Mutations in a minibinder against a Paraferrimonas DUF3630 protein

The target was a DUF3630 domain-containing protein from Paraferrimonas.

Target sequence: MKLTCQLDQQQGTLSLAGDLPDYDDFSDFGERLTQALEIRVVERQSGADRHQWSLDFEGSRLRLHFEGYSSAVWFELEDRSETELLSYLGRRIEGGLSL

Starting minibinder: SVREELEKIKEEIHEVLDKLWELYLEIQAKGLDPEKLQELQKRIANIVKHLRRLLQEEKKAKSEEELKKILEEMKKDFEKLKEIQKEYEEILKQ

Backbone model:
């Protein structure tokens, strides 16, 4: 899996780019990604064109989003002040995860 | 310009899809009308598939005439999504 990341500190988001899943492949992608990052999945919600997973990383809450219209995947902080968490995740992802 | 109108309709489509997602979550959480909810979800999925094809056609378009045709089809899809929004809102009034 080869991915790049873009951090938006003001929005509290980490957008992924590269070899991203489509709607049907997202669940497998999300499980592998969260497992490799050691993130606990609290809840999984899916609709016609998107997935939204609620996550817990060492007590910090965030969400993983998939949007099928533009094929976008991003992390979003619940607490926007925790931007160091997104920086850490971005480095792990760009460093080449073992998936 | 036609390209400016295309960017505007794409933004409007994205906004209505965001609204549909919010309504879907509310309806699902309340357990309302699951068969109708599934039907509406299928209609959205089909519209989004068509919109993705239109986005691909836009990348390949070589004339203003082709772009105008794509714009008209996106506007029709946008209206269909707005109709589904009204149907979600009706479910929430139950």
């Amino acid at each position: 899996m080869k991915l790049t990341c873009q951090l938006d500190q003001q929005q509290g988001t980490l957008s992924l780019a590269g070899d991203l899943p489509d709607y049907d492949d997202f669940s497998d992608f999300g499980e592998r990604l969260t497992q490799a990052l050691e993130i606990r999945v609290v809840e999984r919600q899916s609709g016609a064109d998107r997935h939204q997973w609620s996550l817990d990383f060492e007590g910090s809450r965030l969400r993983l989003h998939f949007e099928g219209y533009s094929s976008a995947v991003w992390f979003e902080l619940e607490d926007r002040s925790e931007t160091e968490l997104l920086s850490y995740l971005g480095r792990r992802i760009e460093g080449g995860l073992s998936l | 310009s036609v390209r400016e109108e295309l960017e505007k309709i794409k933004e409007e489509i994205h906004e209505v899809l965001d609204k549909l997602w919010e309504l879907y979550l509310e309806i699902q959480a309340k357990g309302l009308d699951p068969e109708k909810l599934q039907e509406l979800q299928k209609r959205i999925a089909n519209i989004v598939k068509h919109l993705r094809r239109l986005l691909q056609e836009e990348k390949k378009a070589k004339s203003e005439e082709e772009l105008k045709k794509i714009l008209e089809e996106m506007k029709k899809d946008f209206e269909k999504l707005k109709e589904i929004q009204k149907e979600y809102e009706e479910i929430l009034k139950q």

All structures and outcomes here were computed rather than measured, by predicting each complex and scoring its interface.

The first candidate carried W21R in the binder's first helix and Q41K in its second, and was predicted to destabilize the complex greatly. W21 had rested against target Q45, S46, G47, R50 and Q52, hydrogen bonding to Q52, while Q41 lay against target G47 and A48. The mutant could not be placed reliably. Exchanging a ring for a positive charge beside target R50 was a plausible cause, although the pairing left the blame unassigned.

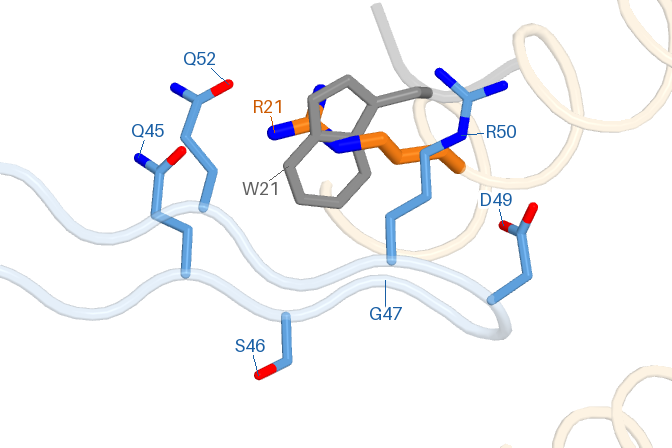
W21R near target Q45, G47, R50 and Q52, with the old side chain gray, the new one orange and target residues blue. Dashes in these pictures mark polar contacts in a single prediction; the description keeps to bonds found in a majority of the models.

L17M with D18K, both in the first helix, came out behind the starting design in the prediction. Residue 17 shifted from target Y69 to D49, and residue 18 lost its salt bridge to target R50. New hydrogen bonds from binder Q41 and R52 to the target backbone evidently did not compensate.

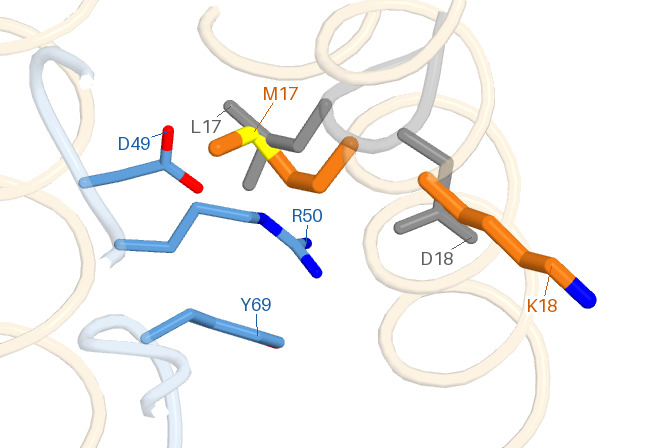
L17M and D18K with target D49, R50 and Y69.

D18E alone was predicted to be neutral, and the starting design remained the running best. The longer glutamate kept the negative charge but only grazed target R50, suggesting that the salt bridge was worth little. Ion pairs often gain little on forming, since both partners must shed water.

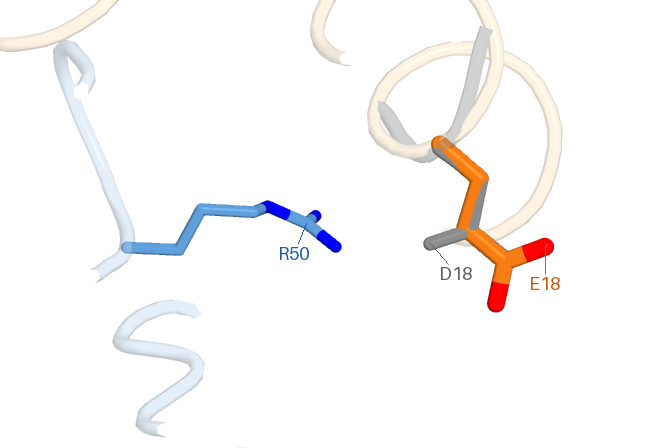
D18E beside target R50.

Pairing L17M with L25V, farther along the first helix, gave a candidate predicted to bind more weakly. Methionine again left target Y69 for D49, binder H14 also lost its contact with Y69, and the shorter valine scarcely reached target Q45, where leucine had packed. L17M was now common to two setbacks, though isolated in neither.

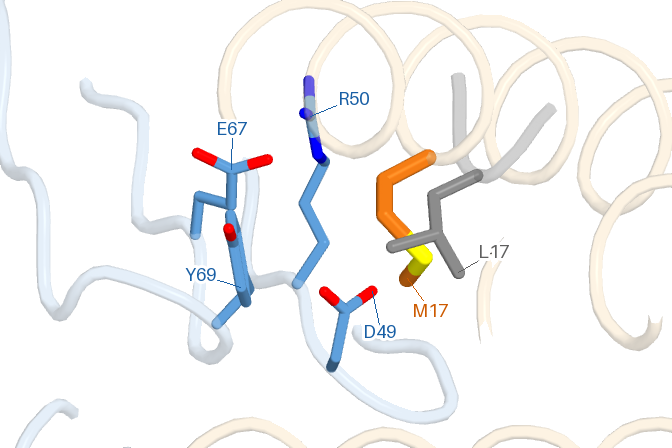
L17M among target D49, R50, E67 and Y69.

W21F was predicted to stabilize the complex and became the running best. Phenylalanine kept the packing against target G47, R50 and Q52 while giving up Q45, S46 and the hydrogen bond to Q52. Elsewhere, binder R52 gained hydrogen bonds to target S71 and the backbone of G68. The smaller ring may have let the binder settle better, and the indole's hydrogen bond appeared dispensable.

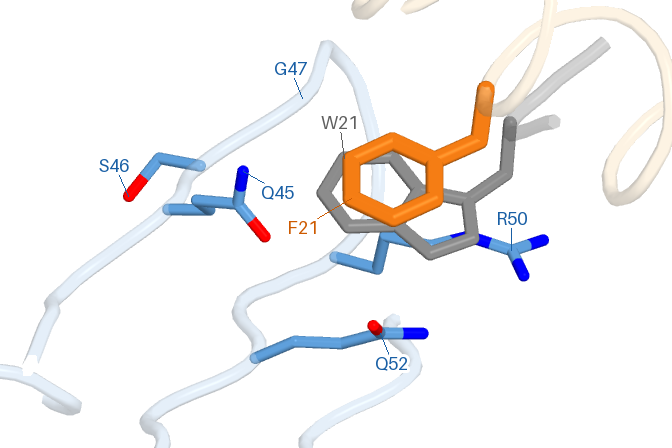
W21F with target Q45, S46, G47, R50 and Q52.

F21V, at the same position, was far inferior by the score. Valine touched target A48 and R50 but no longer covered G47 or Q52. Binder L25 lost target Q45 and binder R52 its bond to target G68, although a few contacts formed elsewhere. Glycine leaves the backbone open to a flat ring, and a short, branched side chain probably could not fill that space over G47.

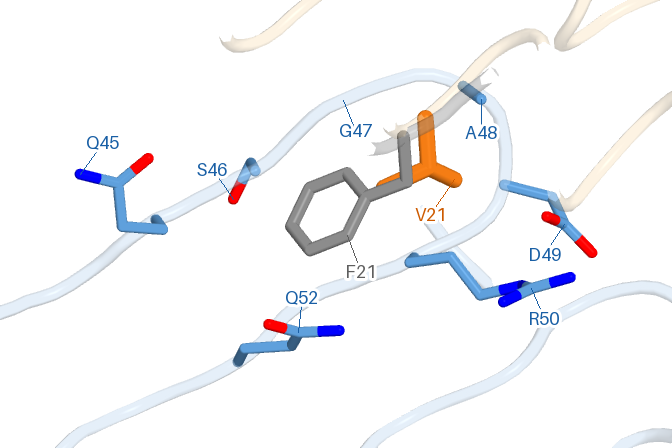
F21V near target G47, A48, R50 and Q52.

V48Y, in the second helix, came out level with the running best in the prediction and was not kept. Tyrosine preserved valine's contacts with target D49 and Y69 and added G68, while binder Q41 slipped off target A48. The gain and loss may have cancelled.

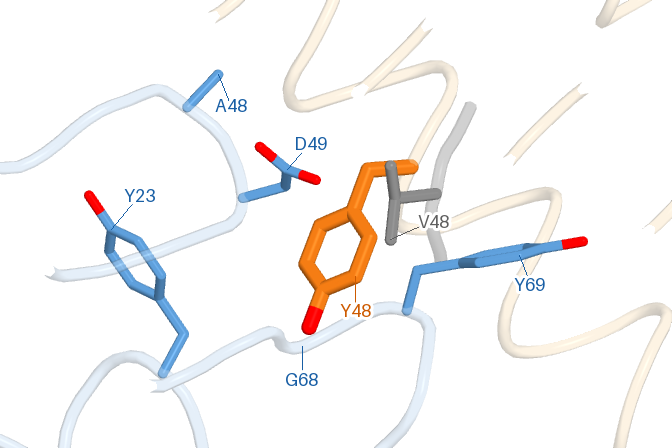
V48Y with target Y23, A48, D49, G68 and Y69.

The next candidate, L25K with L55K, one in each helix, was predicted to bind more tightly, and both mutations were carried forward. K25 still lay along target Q45 and added a hydrogen bond to Q52. K55 still lay against target Y69 and now bonded to its backbone, while binder R52 lost its bonds to target G68 and S71. Each lysine seemed to replace leucine's packing with its hydrocarbon stem and add a donor at the tip, but their shares of the gain were not separated.

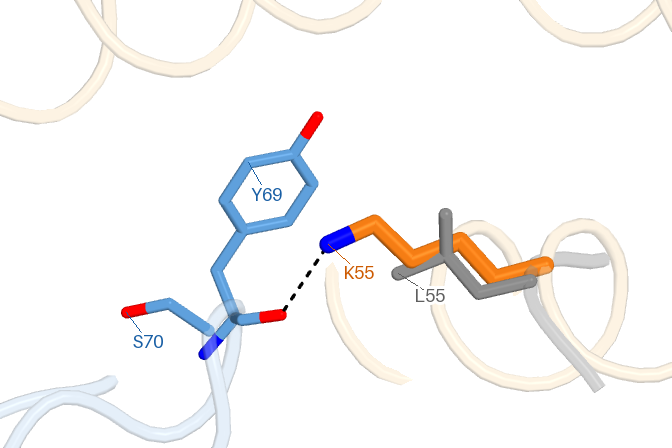
L55K beside target Y69 and S70.

K10W with I13L, early in the first helix, was predicted to be strongly deleterious. The backbone hydrogen bond from residue 10 to target Y69 gave way to tryptophan packing, and leucine failed to hold the contact that I13 had made with Y69. Binder K55 lost both its packing and its bond there too. Together the mutations appeared to disturb the cluster of binder residues around this tyrosine.

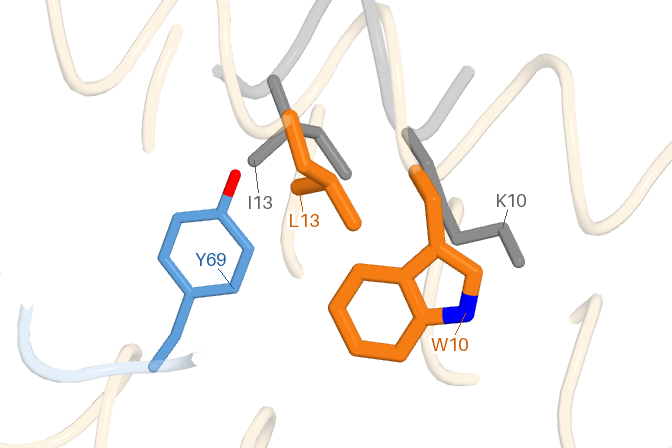
K10W and I13L around target Y69.

A candidate combining K10L, D18G, F21L and A45H fell far behind in the prediction. In the running best, K10 bonded through its backbone to target Y69, D18 paired with target R50, F21 covered target G47, R50 and Q52, and A45 grazed target A48. No dependable arrangement emerged for the mutant. Loss of the ring and a helix-weakening glycine were both reasonable suspects.

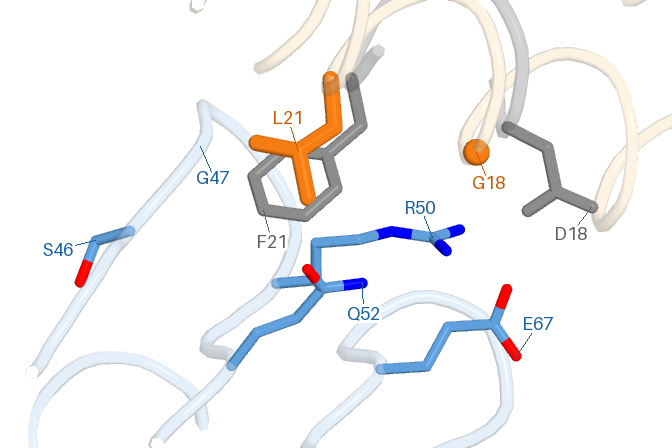
F21L and D18G with target S46, G47, R50, Q52 and E67.

A45H by itself, in the second helix, was predicted to be neutral and was set aside. Where alanine had hardly reached target A48, histidine bonded to that residue's backbone and leaned on target Y23. The added contacts brought no clear benefit, but the result made histidine an unlikely sole cause of the preceding loss.

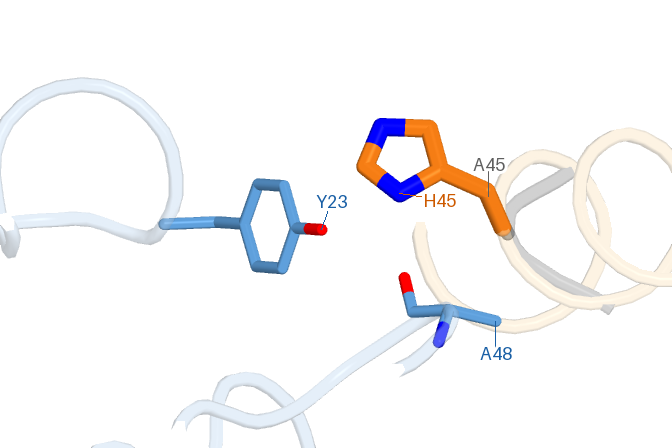
A45H near target Y23 and A48.

K10W, I13Y, F21I and Q41L together were predicted to destabilize the complex severely. They altered binder residues 10 and 13, which met target Y69, along with 21 and 41, which met the stretch around target G47. The modelled placement was too uncertain to reveal new contacts. As with every earlier candidate lacking an aromatic residue at 21, the loss was large, though the other mutations could have contributed.

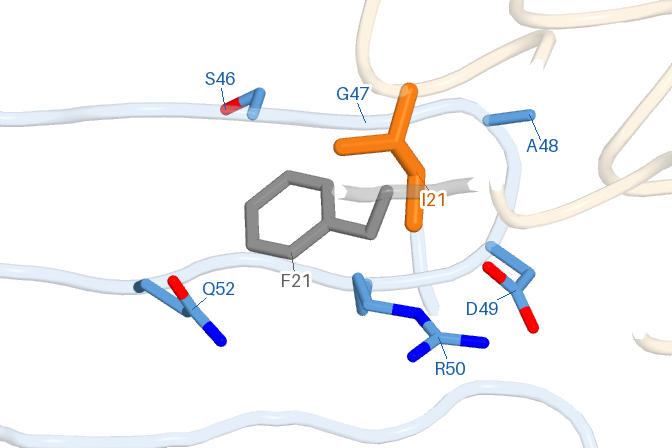
F21I among target G47, A48, R50 and Q52.

The set I13Y, L17M, F21Y and A45W was inferior by the score. Y21 kept phenylalanine's contacts, Y13 stayed on target Y69 and bonded to D49, and W45 reached target Y23, D49 and G68. Binder R52 even gained a salt bridge to target D22. However, binder residues 10, 14 and 17 all lost contacts with target Y69, and H14 lost its hydrogen bond to target E67. Those losses may have outweighed the added surface.

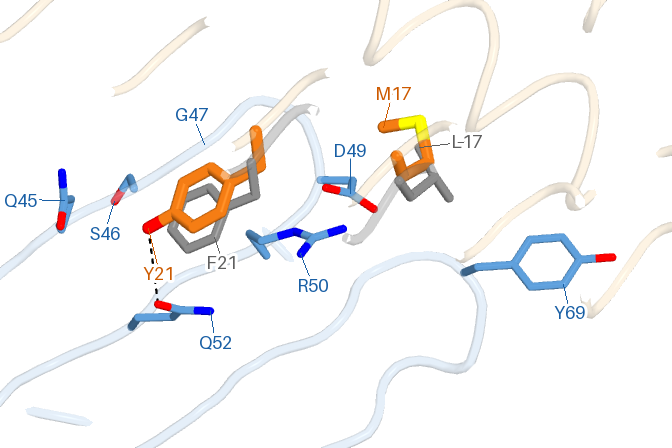
F21Y and L17M with target G47, D49, R50, Q52 and Y69.

H14K, in the first helix, was predicted to bind more weakly. Lysine still packed against target Y69 but did not reproduce histidine's hydrogen bond to target E67. Although a positive charge near a glutamate might seem attractive, the placement of the compact imidazole apparently mattered more.

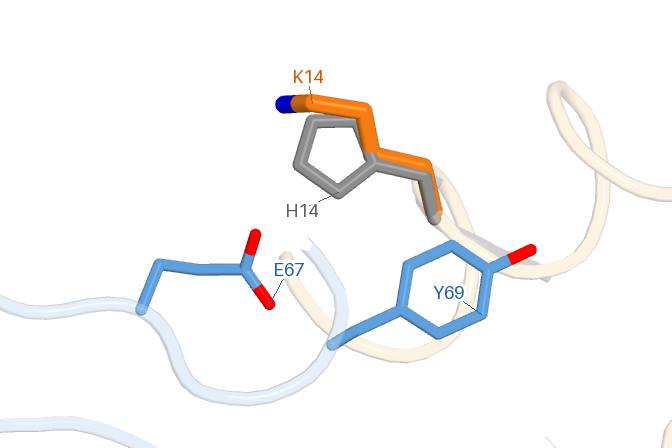
H14K beside target E67 and Y69.

Q56K, in the second helix, was about equal by the score and was not adopted. Neither glutamine nor lysine made lasting contact with the target, consistent with a position outside the interface.

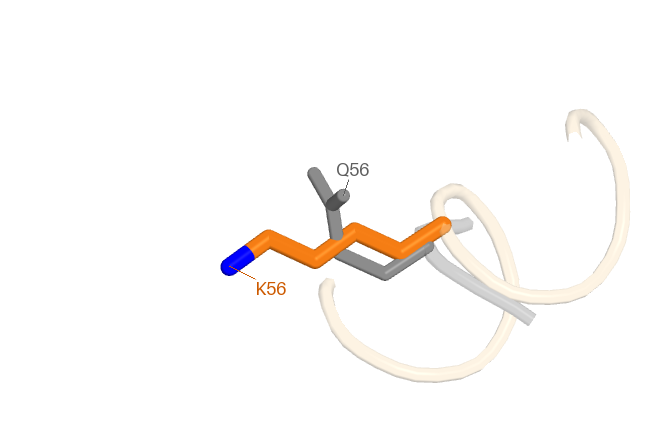
Q56K, with no target residue near enough to be drawn.

A candidate combining D18A, Q41K, A45H and V48Y came out ahead in the prediction and became the running best. A18 gave up the salt bridge to target R50 but also removed a negative charge close to target E67. K41 kept the packing on target G47 and A48 and bonded to the backbone of S46, as binder Y24 ceased to do so. H45 engaged target Y23 and A48, and Y48 covered target D49 and G68 instead of D49 and Y69. Binder K10 now packed against target Y69 in place of bonding to it, binder H14 left that tyrosine, and binder L17 added target D49. Since A45H and V48Y had each been neutral alone, the gain may have come from the other two mutations or from the combination.

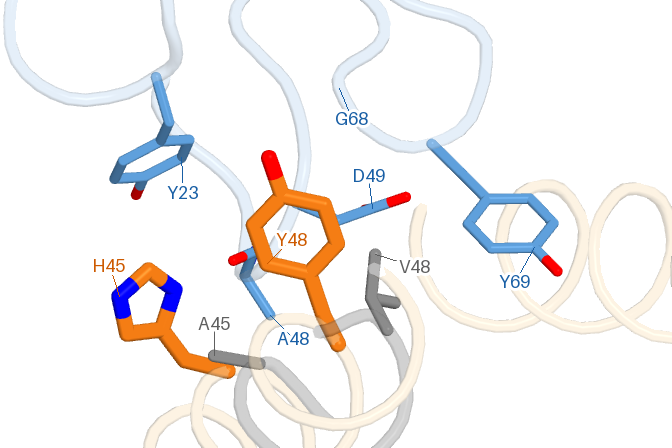
V48Y and A45H with target Y23, A48, D49, G68 and Y69.

Y24F, K25Q, Y48V and K55M, made together on this new background, were predicted to be deleterious. Residue 24 went from grazing target S46 to packing on G47, Q25 hydrogen bonded to target Q45 and Q52 without lysine's packing, and V48 returned from target G68 to Y69. Methionine kept residue 55 against target Y69 but could not donate a bond to its backbone, one possible cause among several.

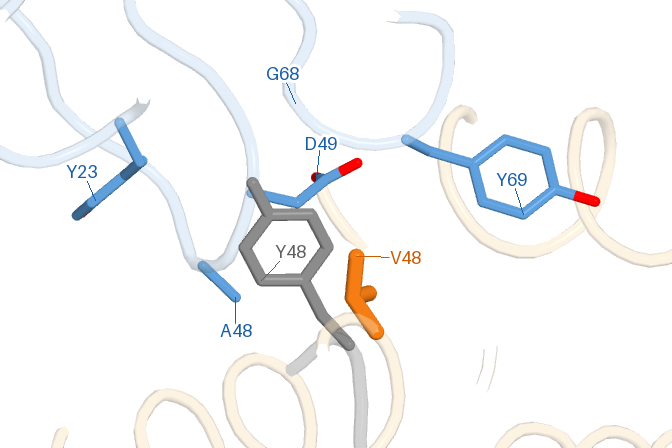
Y48V with target Y23, A48, D49, G68 and Y69.

F21R alone was predicted to bind far more weakly. The ring had covered target G47, R50 and Q52, and with arginine in its place the binder had no reliable position. This isolated what the first candidate had only suggested: arginine suited the site poorly, probably because it removed aromatic packing and brought a like charge toward R50.

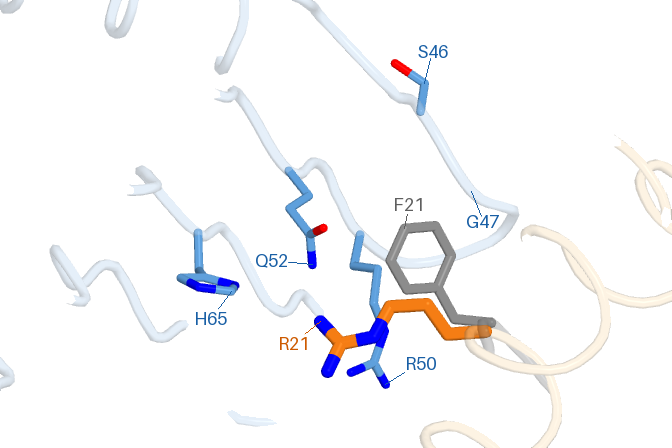
F21R laid onto the earlier design's pose, with target S46, G47, R50, Q52 and H65.

K55I came out behind the running best in the prediction. Isoleucine packed against target Y69 but lost the hydrogen bond to its backbone, and rearranged contacts at binder K10 and H14 did not make up the difference. Alongside the candidates bearing leucine or methionine here, this single mutation suggested that lysine's amino group added something that hydrophobic packing could not.

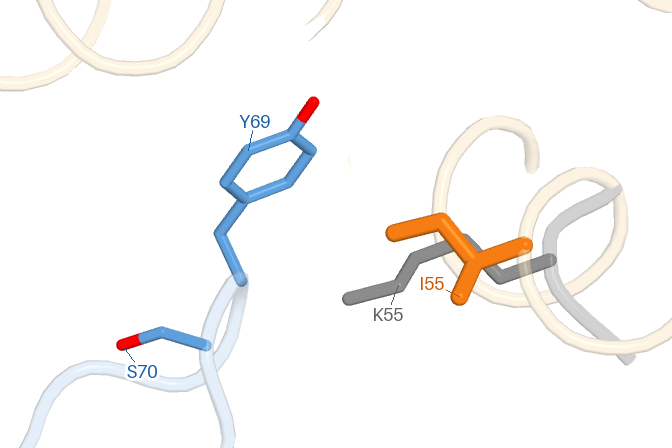
K55I beside target Y69 and S70.

The best design overall therefore carried D18A, W21F, L25K, Q41K, A45H, V48Y and L55K. It was far superior to the starting design by the score, and its interface was predicted with confidence.

Final sequence: SVREELEKIKEEIHEVLAKLFELYKEIQAKGLDPEKLQELKKRIHNIYKHLRRLKQEEKKAKSEEELKKILEEMKKDFEKLKEIQKEYEEILKQ

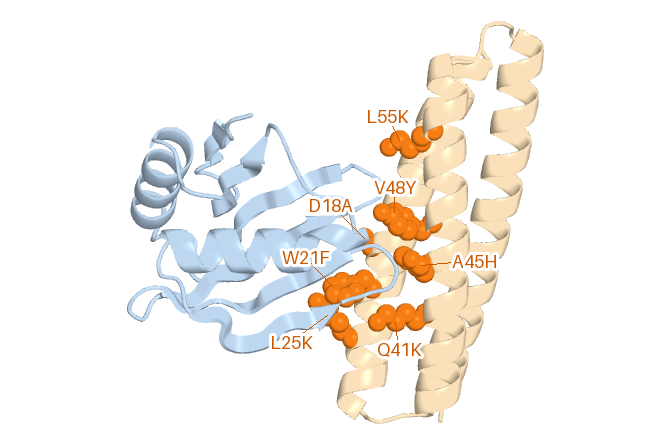
The whole final complex, with the target pale blue, the binder pale orange and side chains that differ from the start as orange spheres.

Against this target, the predictions favor a binder that holds two neighbouring patches. At target G47, R50 and Q52, they favor an aromatic ring at binder position 21, with phenylalanine preferred to tryptophan. Around target Y69, they favor keeping binder K10, I13, L17 and the untested L51 as a largely hydrocarbon enclosure, with H14 bonding to target E67 and K55 reaching the tyrosine's backbone.

Along the target stretch from Q45 to Q52, the favored side chains both pack and hydrogen bond, as binder K25, K41 and H45 did, with I44 and Y48 adding surface. The mutations among these improved the design only in groups, so their individual worth remains uncertain. The salt bridge from binder position 18 appears unnecessary.

The predictions disfavor aliphatic or positively charged residues at binder position 21, lysine at 14 and purely hydrophobic residues at 55. Methionine at 17 and changes at 10 and 13 also call for caution, since every candidate containing them lost ground, though always in company with other mutations. Extra contacts were a poor guide on their own, especially when they came at the expense of the fit around target Y69.